An arginine in a loop near the start of the chain is the most distinctive residue of the site examined here, on a bacterial protein of the nitroreductase family. Its side chain offers both a positive charge and a long stem against which other residues can rest.

Target sequence: MELQQTIRIRRSIRSYTNKPIPQETIRTLLNAAVQAPSAMNSQPWAFAVIQNAAALKVLSDASKRYLVSSLTDASPLAKYRDLLSEPNFDVFYGASTLVLILAKPNNPRPLEDCQLAAENLMLAACDNGLGTCFIGFANIYLDTPAGKKEQGIPEDYQVAATIVVGEPKEPLAPMDKKPPEVVFWKEA

The binder is a 68-residue helical miniprotein, and each design introduces mutations into the best design so far.

Starting binder sequence: MTKKEEAEKLSRKIRKELKEIAEESGSESFLEKALEEVDKQLRKYLEEGGSFSKLSLKLYKIVLQYEY

The predicted pose of the binder on its target:
Amino acid sequence: MELQQTIRIRRSIRSYTNKPIPQETIRTLLNAAVQAPSAMNSQPWAFAVIQNAAALKVLSDASKRYLVSSLTDASPLAKYRDLLSEPNFDVFYGASTLVLILAKPNNPRPLEDCQLAAENLMLAACDNGLGTCFIGFANIYLDTPAGKKEQGIPEDYQVAATIVVGEPKEPLAPMDKKPPEVVFWKEA
Amino acid sequence: MTKKEEAEKLSRKIRKELKEIAEESGSESFLEKALEEVDKQLRKYLEEGGSFSKLSLKLYKIVLQYEY
């Protein structure tokens, strides 16, 4: 697939089949992620991969419980409190794989660099016919001391991205975006 | 509140959220399609019955499709 088309068609996908994704395919996505630039070439990212359905269900339930008990009305996620209270809502949308991108400490721009790695991963997944979605609901829980302890994430690592990977149940049309706002342009 | 009234109240909440997303993004191209899908799911629920929880999940998924 051409790069420009991949960038245009990549969407956050929130409906997946339960088809397992081969480990080799996930490694291809991780190899794309590590090609991101980083401040001082520090490469501050680490990865965790969860493909166990029971583990994903436990994590979804724990994320929902954490959010329902901790969200304030000021949170932009407060509007989802009823959804998060639904027993049958899976925060991972049925996806078979979860990838965590972790930011290591003592790096110049660890979170920013990890977001560049996340975008590479999502574009590479799209190029391989897979869907992805950043899961803010789970990322909030996973980045707490309790969430890190539960998953065995080192306490001094941050959870920079929590991304599902799976076979889309339905393709989505590209989403229209605002044209770029150009604040100035100093002509030659 | 009747099942119909409850479902219609949720539908209005979801429509409000979709309109706010369209306004904030400056893009309305998705809105007509999204509102049609809300109507479709509401009509299906009212005609065929079913679980309000399932309707709620479907309607919130429409919002999430355009929120993140």

All structures are computed, and the effect of each mutation is inferred from the modelled interface rather than measured.

## Design 1: S25P, Q65F and E67Y

The combination of S25P, Q65F and E67Y is predicted to bind worse than the starting binder. Neither sequence can be placed reliably on the target, so contacts cannot explain the difference. The starting sequence is retained.

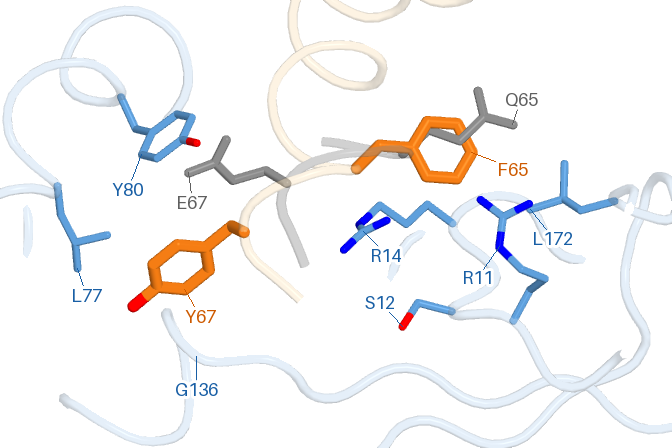
Q65F and E67Y near target R11, R14 and Y80, with old side chains in gray, new ones in orange and target residues in blue. Only one of the repeated predictions is pictured each time, with dashes for its possible hydrogen bonds; some don't hold up in repeat predictions, and the text doesn't count them.

## Design 2: E17L, L57I and V63L

With E17L, L57I and V63L, predicted binding is greatly improved. The binder now has a defined position: L17 lies against target K79, while in the third helix I57 meets target L83, E86, N88 and F89, and L63 rests on target Y80. Nonpolar side chains suit these rings and aliphatic surfaces, although the gain cannot be assigned to any one mutation. All three are carried forward.

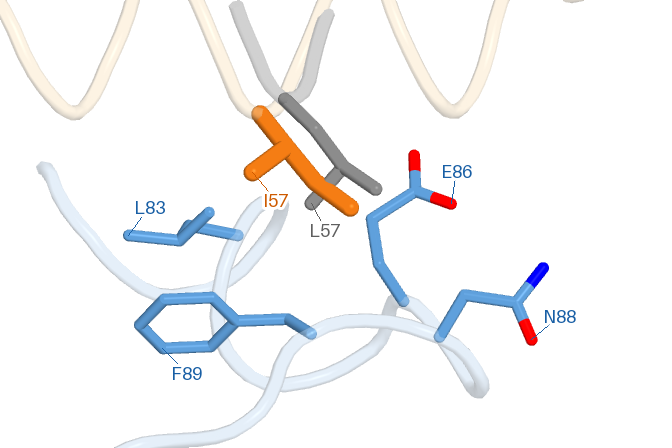
L57I beside target L83, E86, N88 and F89.

## Design 3: Q65R

Q65R leaves predicted binding essentially unchanged. The glutamine, in the third helix, only grazes target R11, R14 and M175. The arginine brings a positive charge close to target R11, apparently at little cost in this peripheral position. Q65 stays.

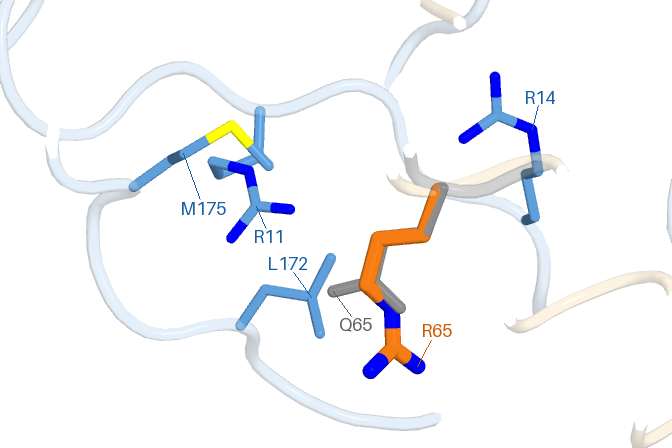
Q65R near target R11, R14 and M175.

## Design 4: L63V

Restoring the original valine through L63V increases predicted affinity. Both side chains touch target Y80, and binder S27 gains a contact with target K178. The smaller residue may let the helix settle more comfortably against the ring. This becomes the best design so far, and it suggests that the gain in design 2 came from L17, I57 or both.

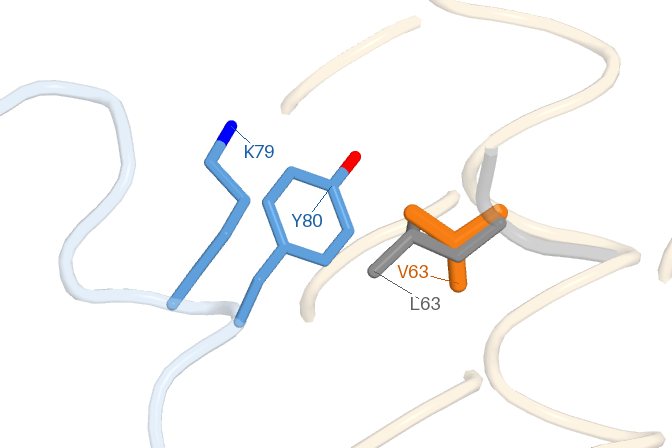
L63V beside target K79 and Y80.

## Design 5: S53Q and E67W

Together, S53Q and E67W give a much poorer predicted binder. In the third helix, S53 forms a hydrogen bond with target E86, whereas glutamine merely leans on it. In the binder's tail, E67 makes a salt bridge to target K79 and a hydrogen bond to Y80, which tryptophan trades for packing against target L77 and Y80. Either polar loss could be responsible, and both mutations are discarded.

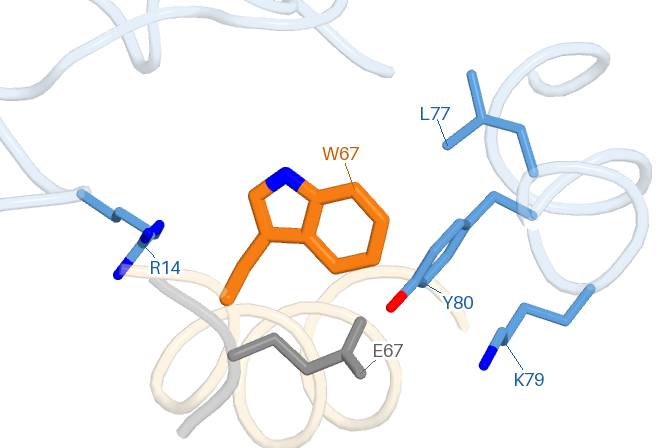
E67W among target R14, L77, K79 and Y80.

## Design 6: Y68R

After Y68R, predicted affinity is about the same. The terminal tyrosine rests on target F134, while the arginine only brushes target S12 and M175. Binder E67 gains packing with target Y80, but binder K61 loses packing with target R14 and Y93, and the S27 contact disappears. The aromatic ring seems dispensable, but the mutation is not adopted here.

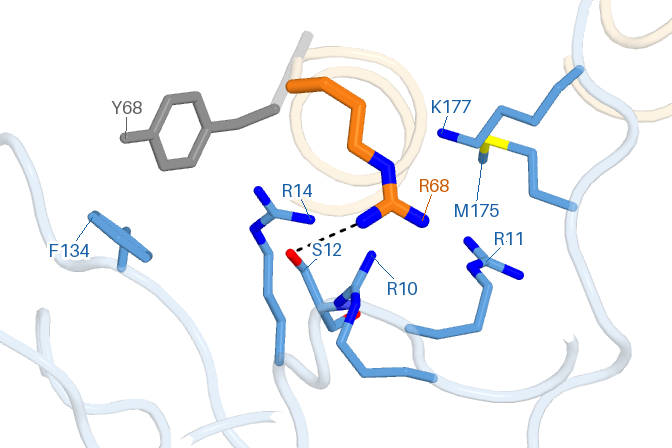
Y68R near target S12, R14, F134 and M175.

## Design 7: S25Q

S25Q makes no appreciable difference to predicted binding. This residue in the first helix bonds to target K178 through its backbone, which glutamine can do as well as serine. The neighbouring S27 loses its contact with that lysine without evident penalty. Serine is kept.

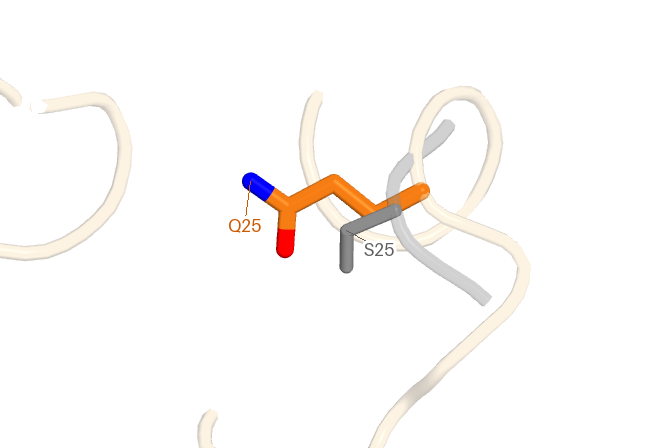
S25Q, with no target residue close enough to be drawn.

## Design 8: K13R

With K13R, the binder is predicted to bind about as well as before. The lysine, in the first helix, forms a salt bridge with target D82; the arginine instead donates a hydrogen bond to the backbone of target K79. One polar contact may compensate for the other, and K13 remains.

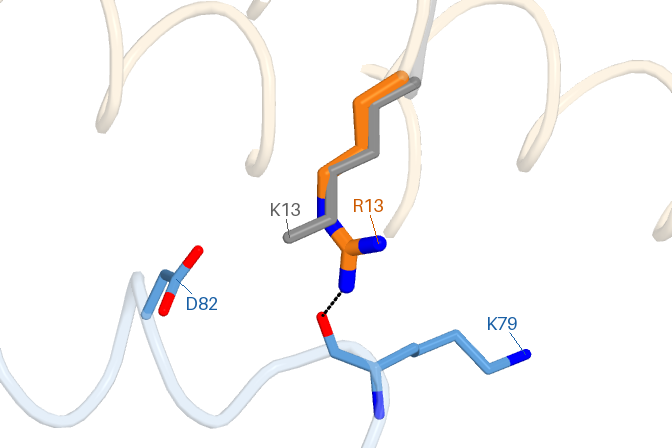
K13R beside target K79 and D82.

## Design 9: S56N and L64F

S56N and L64F, both in the third helix, sharply reduce predicted binding. N56 adds a hydrogen bond to target E86, which serine scarcely reaches. F64 keeps the leucine's contacts with target R14, Y80 and F137 and extends to L83. However, binder I57 loses target L83, and binder K61 loses its bond to the target R14 backbone. The larger ring may displace its neighbours, though its effect is not isolated. Neither mutation is kept.

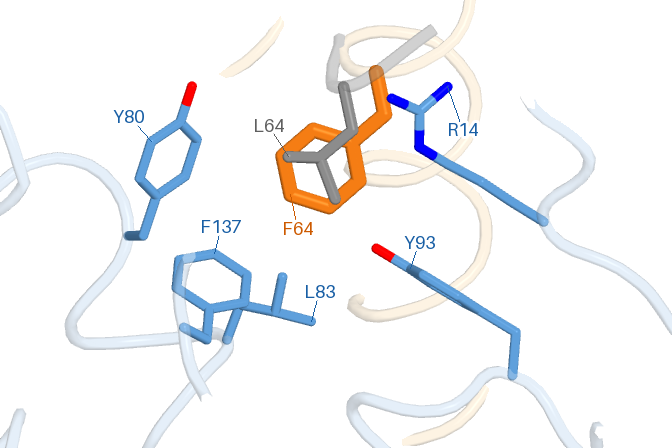
L64F among target R14, Y80, L83, Y93 and F137.

## Design 10: S27M, E67K and Y68F

When S27M, E67K and Y68F are combined, predicted binding is weaker. M27, in a loop, touches target K178 as serine does, and F68 moves from target F134 to R14. K67 gives up the glutamate's bonds to target K79 and Y80 and puts a like charge beside K79. This repulsion is a plausible cause, but is not tested alone. The set is rejected.

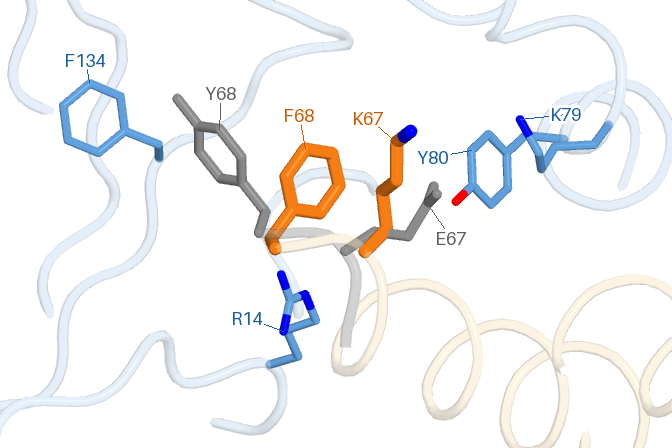
Y68F and E67K near target R14, K79, Y80 and F134.

## Design 11: K13E, I57V and L64N

Predicted affinity for the design carrying K13E, I57V and L64N decreases steeply. E13 cannot maintain the salt bridge to target D82, and the shorter V57 no longer reaches target N88 or F89. N64 forms a hydrogen bond with target Y93 but loses F137, placing a polar group in largely aromatic surroundings. The whole binder shifts, which makes the causes hard to separate. Design 4 remains the best design so far.

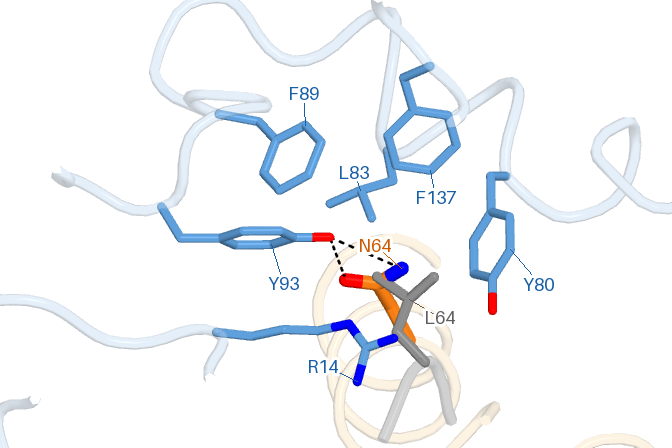
L64N among target R14, Y80, L83, Y93 and F137.

## Design 12: L17P and K33S

L17P with K33S is predicted to bind worse. P17 still touches target K79, and K33, in the second helix, has only a faint contact with target A173 to lose. The contacts explain little, although proline may distort the first helix by removing a backbone hydrogen bond. Both mutations are dropped.

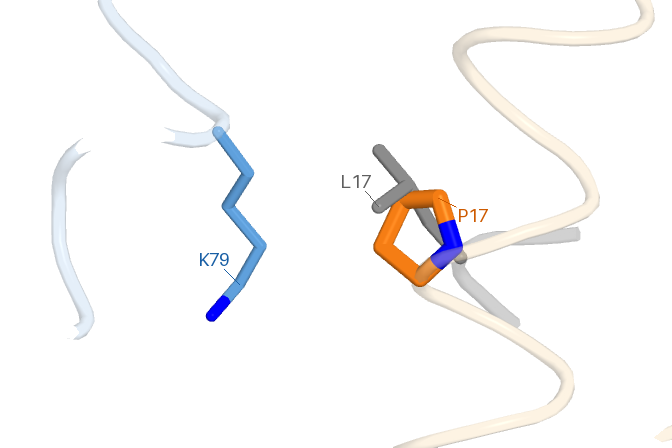
L17P beside target K79.

## Design 13: S56R and Y68R

Pairing S56R with Y68R makes predicted binding stronger. Where serine hardly reaches target E86, the long, positive R56 forms salt bridges with both D82 and E86. R68 now rests on target F134 and bonds through its backbone to R14. Binder F30 also gains target M175 and D176, and binder Y60 bonds to the target K79 backbone, while a few other contacts lapse. Since Y68R alone is neutral, R56 probably drives the gain, perhaps with help from R68. This is the new best design so far.

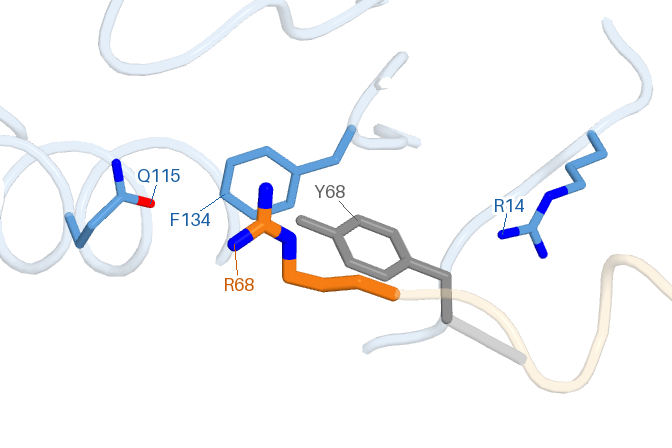
Y68R near target R14, Q115 and F134.

## Design 14: K61Q

K61Q reduces predicted binding. The lysine, in the third helix, lies along target R14 and donates a hydrogen bond to its backbone, whereas the shorter glutamine only skims target R14 and Y93. Binder F30 also loses target D176. The lysine's reach and terminal amine appear to matter, and it is retained.

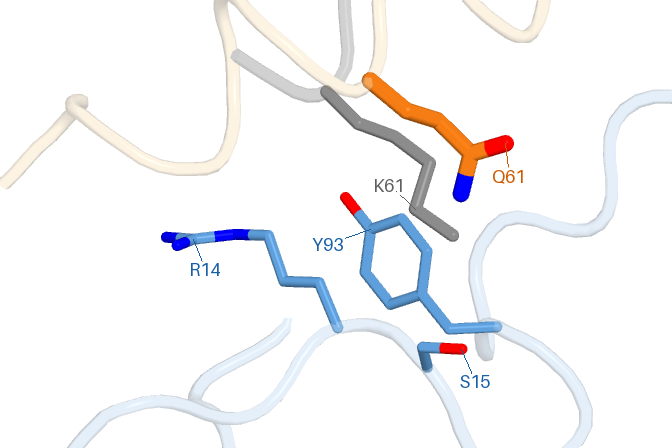
K61Q near target R14, S15 and Y93.

## Design 15: F30Y, K61R and E67M

The design with F30Y, K61R and E67M is predicted to bind far worse. In the second helix, Y30 keeps its contacts with target M175 and D176 and adds a hydrogen bond to the D176 backbone. However, R61 loses the lysine's bond to the target R14 backbone, and M67 loses the glutamate's bond to target Y80. The loss at position 61 echoes design 14 and suggests that positive charge alone is insufficient there. None is carried forward.

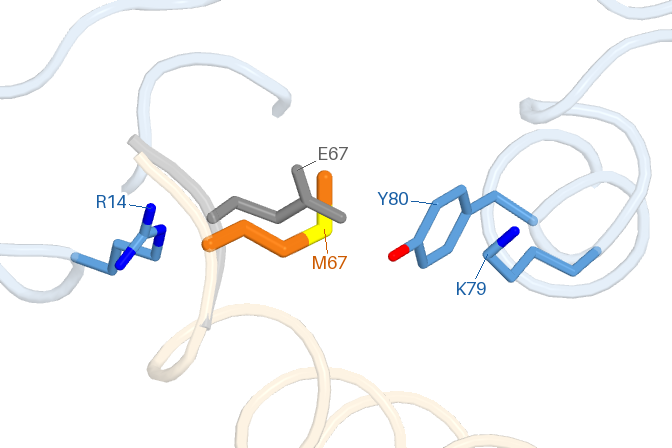
E67M beside target R14, K79 and Y80.

## Design 16: L64Y

On its own, L64Y causes a large decrease in predicted affinity. Tyrosine touches target R14, Y80, Y93 and F137 as leucine does, and adds L83, but the backbone hydrogen bond to R14 disappears. Binder F30 loses target M175 and D176, and binder I57 loses target E86. The ring is probably too bulky for this pocket, in keeping with design 9. Leucine stays.

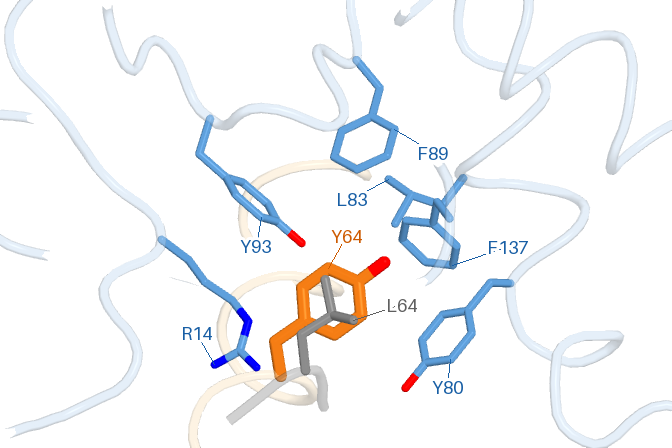
L64Y among target R14, Y80, L83, Y93 and F137.

## Design 17: Y60F, V63Y and L64D

Y60F, V63Y and L64D, all in the third helix, yield much weaker predicted binding. Lacking a hydroxyl, F60 loses the hydrogen bond to the target K79 backbone, while Y63 spreads across target K79 and Y80. D64 forms a hydrogen bond with target Y80 but loses Y93 and F137, and burying its charge is probably costly. Binder K13 and F30 also lose their former partners. No single mutation can be blamed, and the set is discarded.

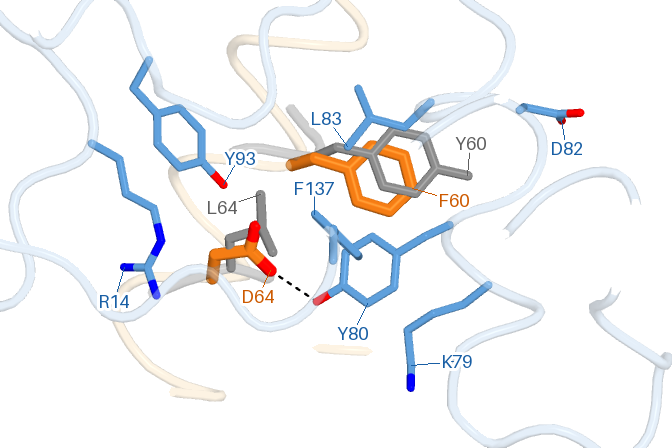
L64D and Y60F among target R14, K79, Y80, Y93 and F137.

## What the predictions favor

The best design overall is design 13, which carries E17L, S56R, L57I and Y68R. It has a confidently modelled interface and is predicted to bind far better than the starting sequence.

Final binder sequence: MTKKEEAEKLSRKIRKLLKEIAEESGSESFLEKALEEVDKQLRKYLEEGGSFSKLRIKLYKIVLQYER

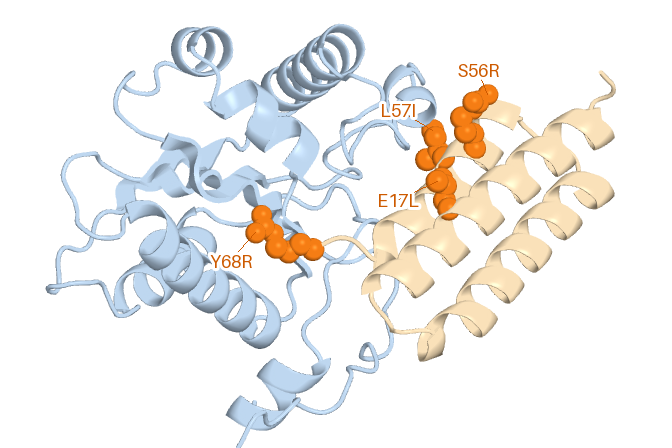
The final complex, with the target in pale blue, the binder in pale orange and side chains that differ from the start as orange spheres.

The binder's third helix and tail carry most of the interface. The predictions favor leucine at position 64, among target R14, Y80, Y93 and F137, valine over leucine at 63 beside Y80, and lysine at 61 to reach the R14 backbone. Isoleucine at 57, against target L83 and F89, and leucine at 17, against K79, supply further packing, though they enter together.

Around this core, the predictions favor complementary polar groups: arginine at 56 and a basic residue at 13 near the acidic face of target D82 and E86, serine at 53 bonding to E86, tyrosine at 60 bonding to the K79 backbone, and glutamate at 67 bonding to Y80. Much of this evidence comes from combined mutations. Positions 25, 65 and 68 each tolerate the single substitution tested.

The clearest things to avoid are tyrosine at 64 and glutamine at 61. Phenylalanine, asparagine or aspartate at 64, any tested replacement of E67, and proline in the first helix also appear only in poorer predicted binders, although always alongside other mutations.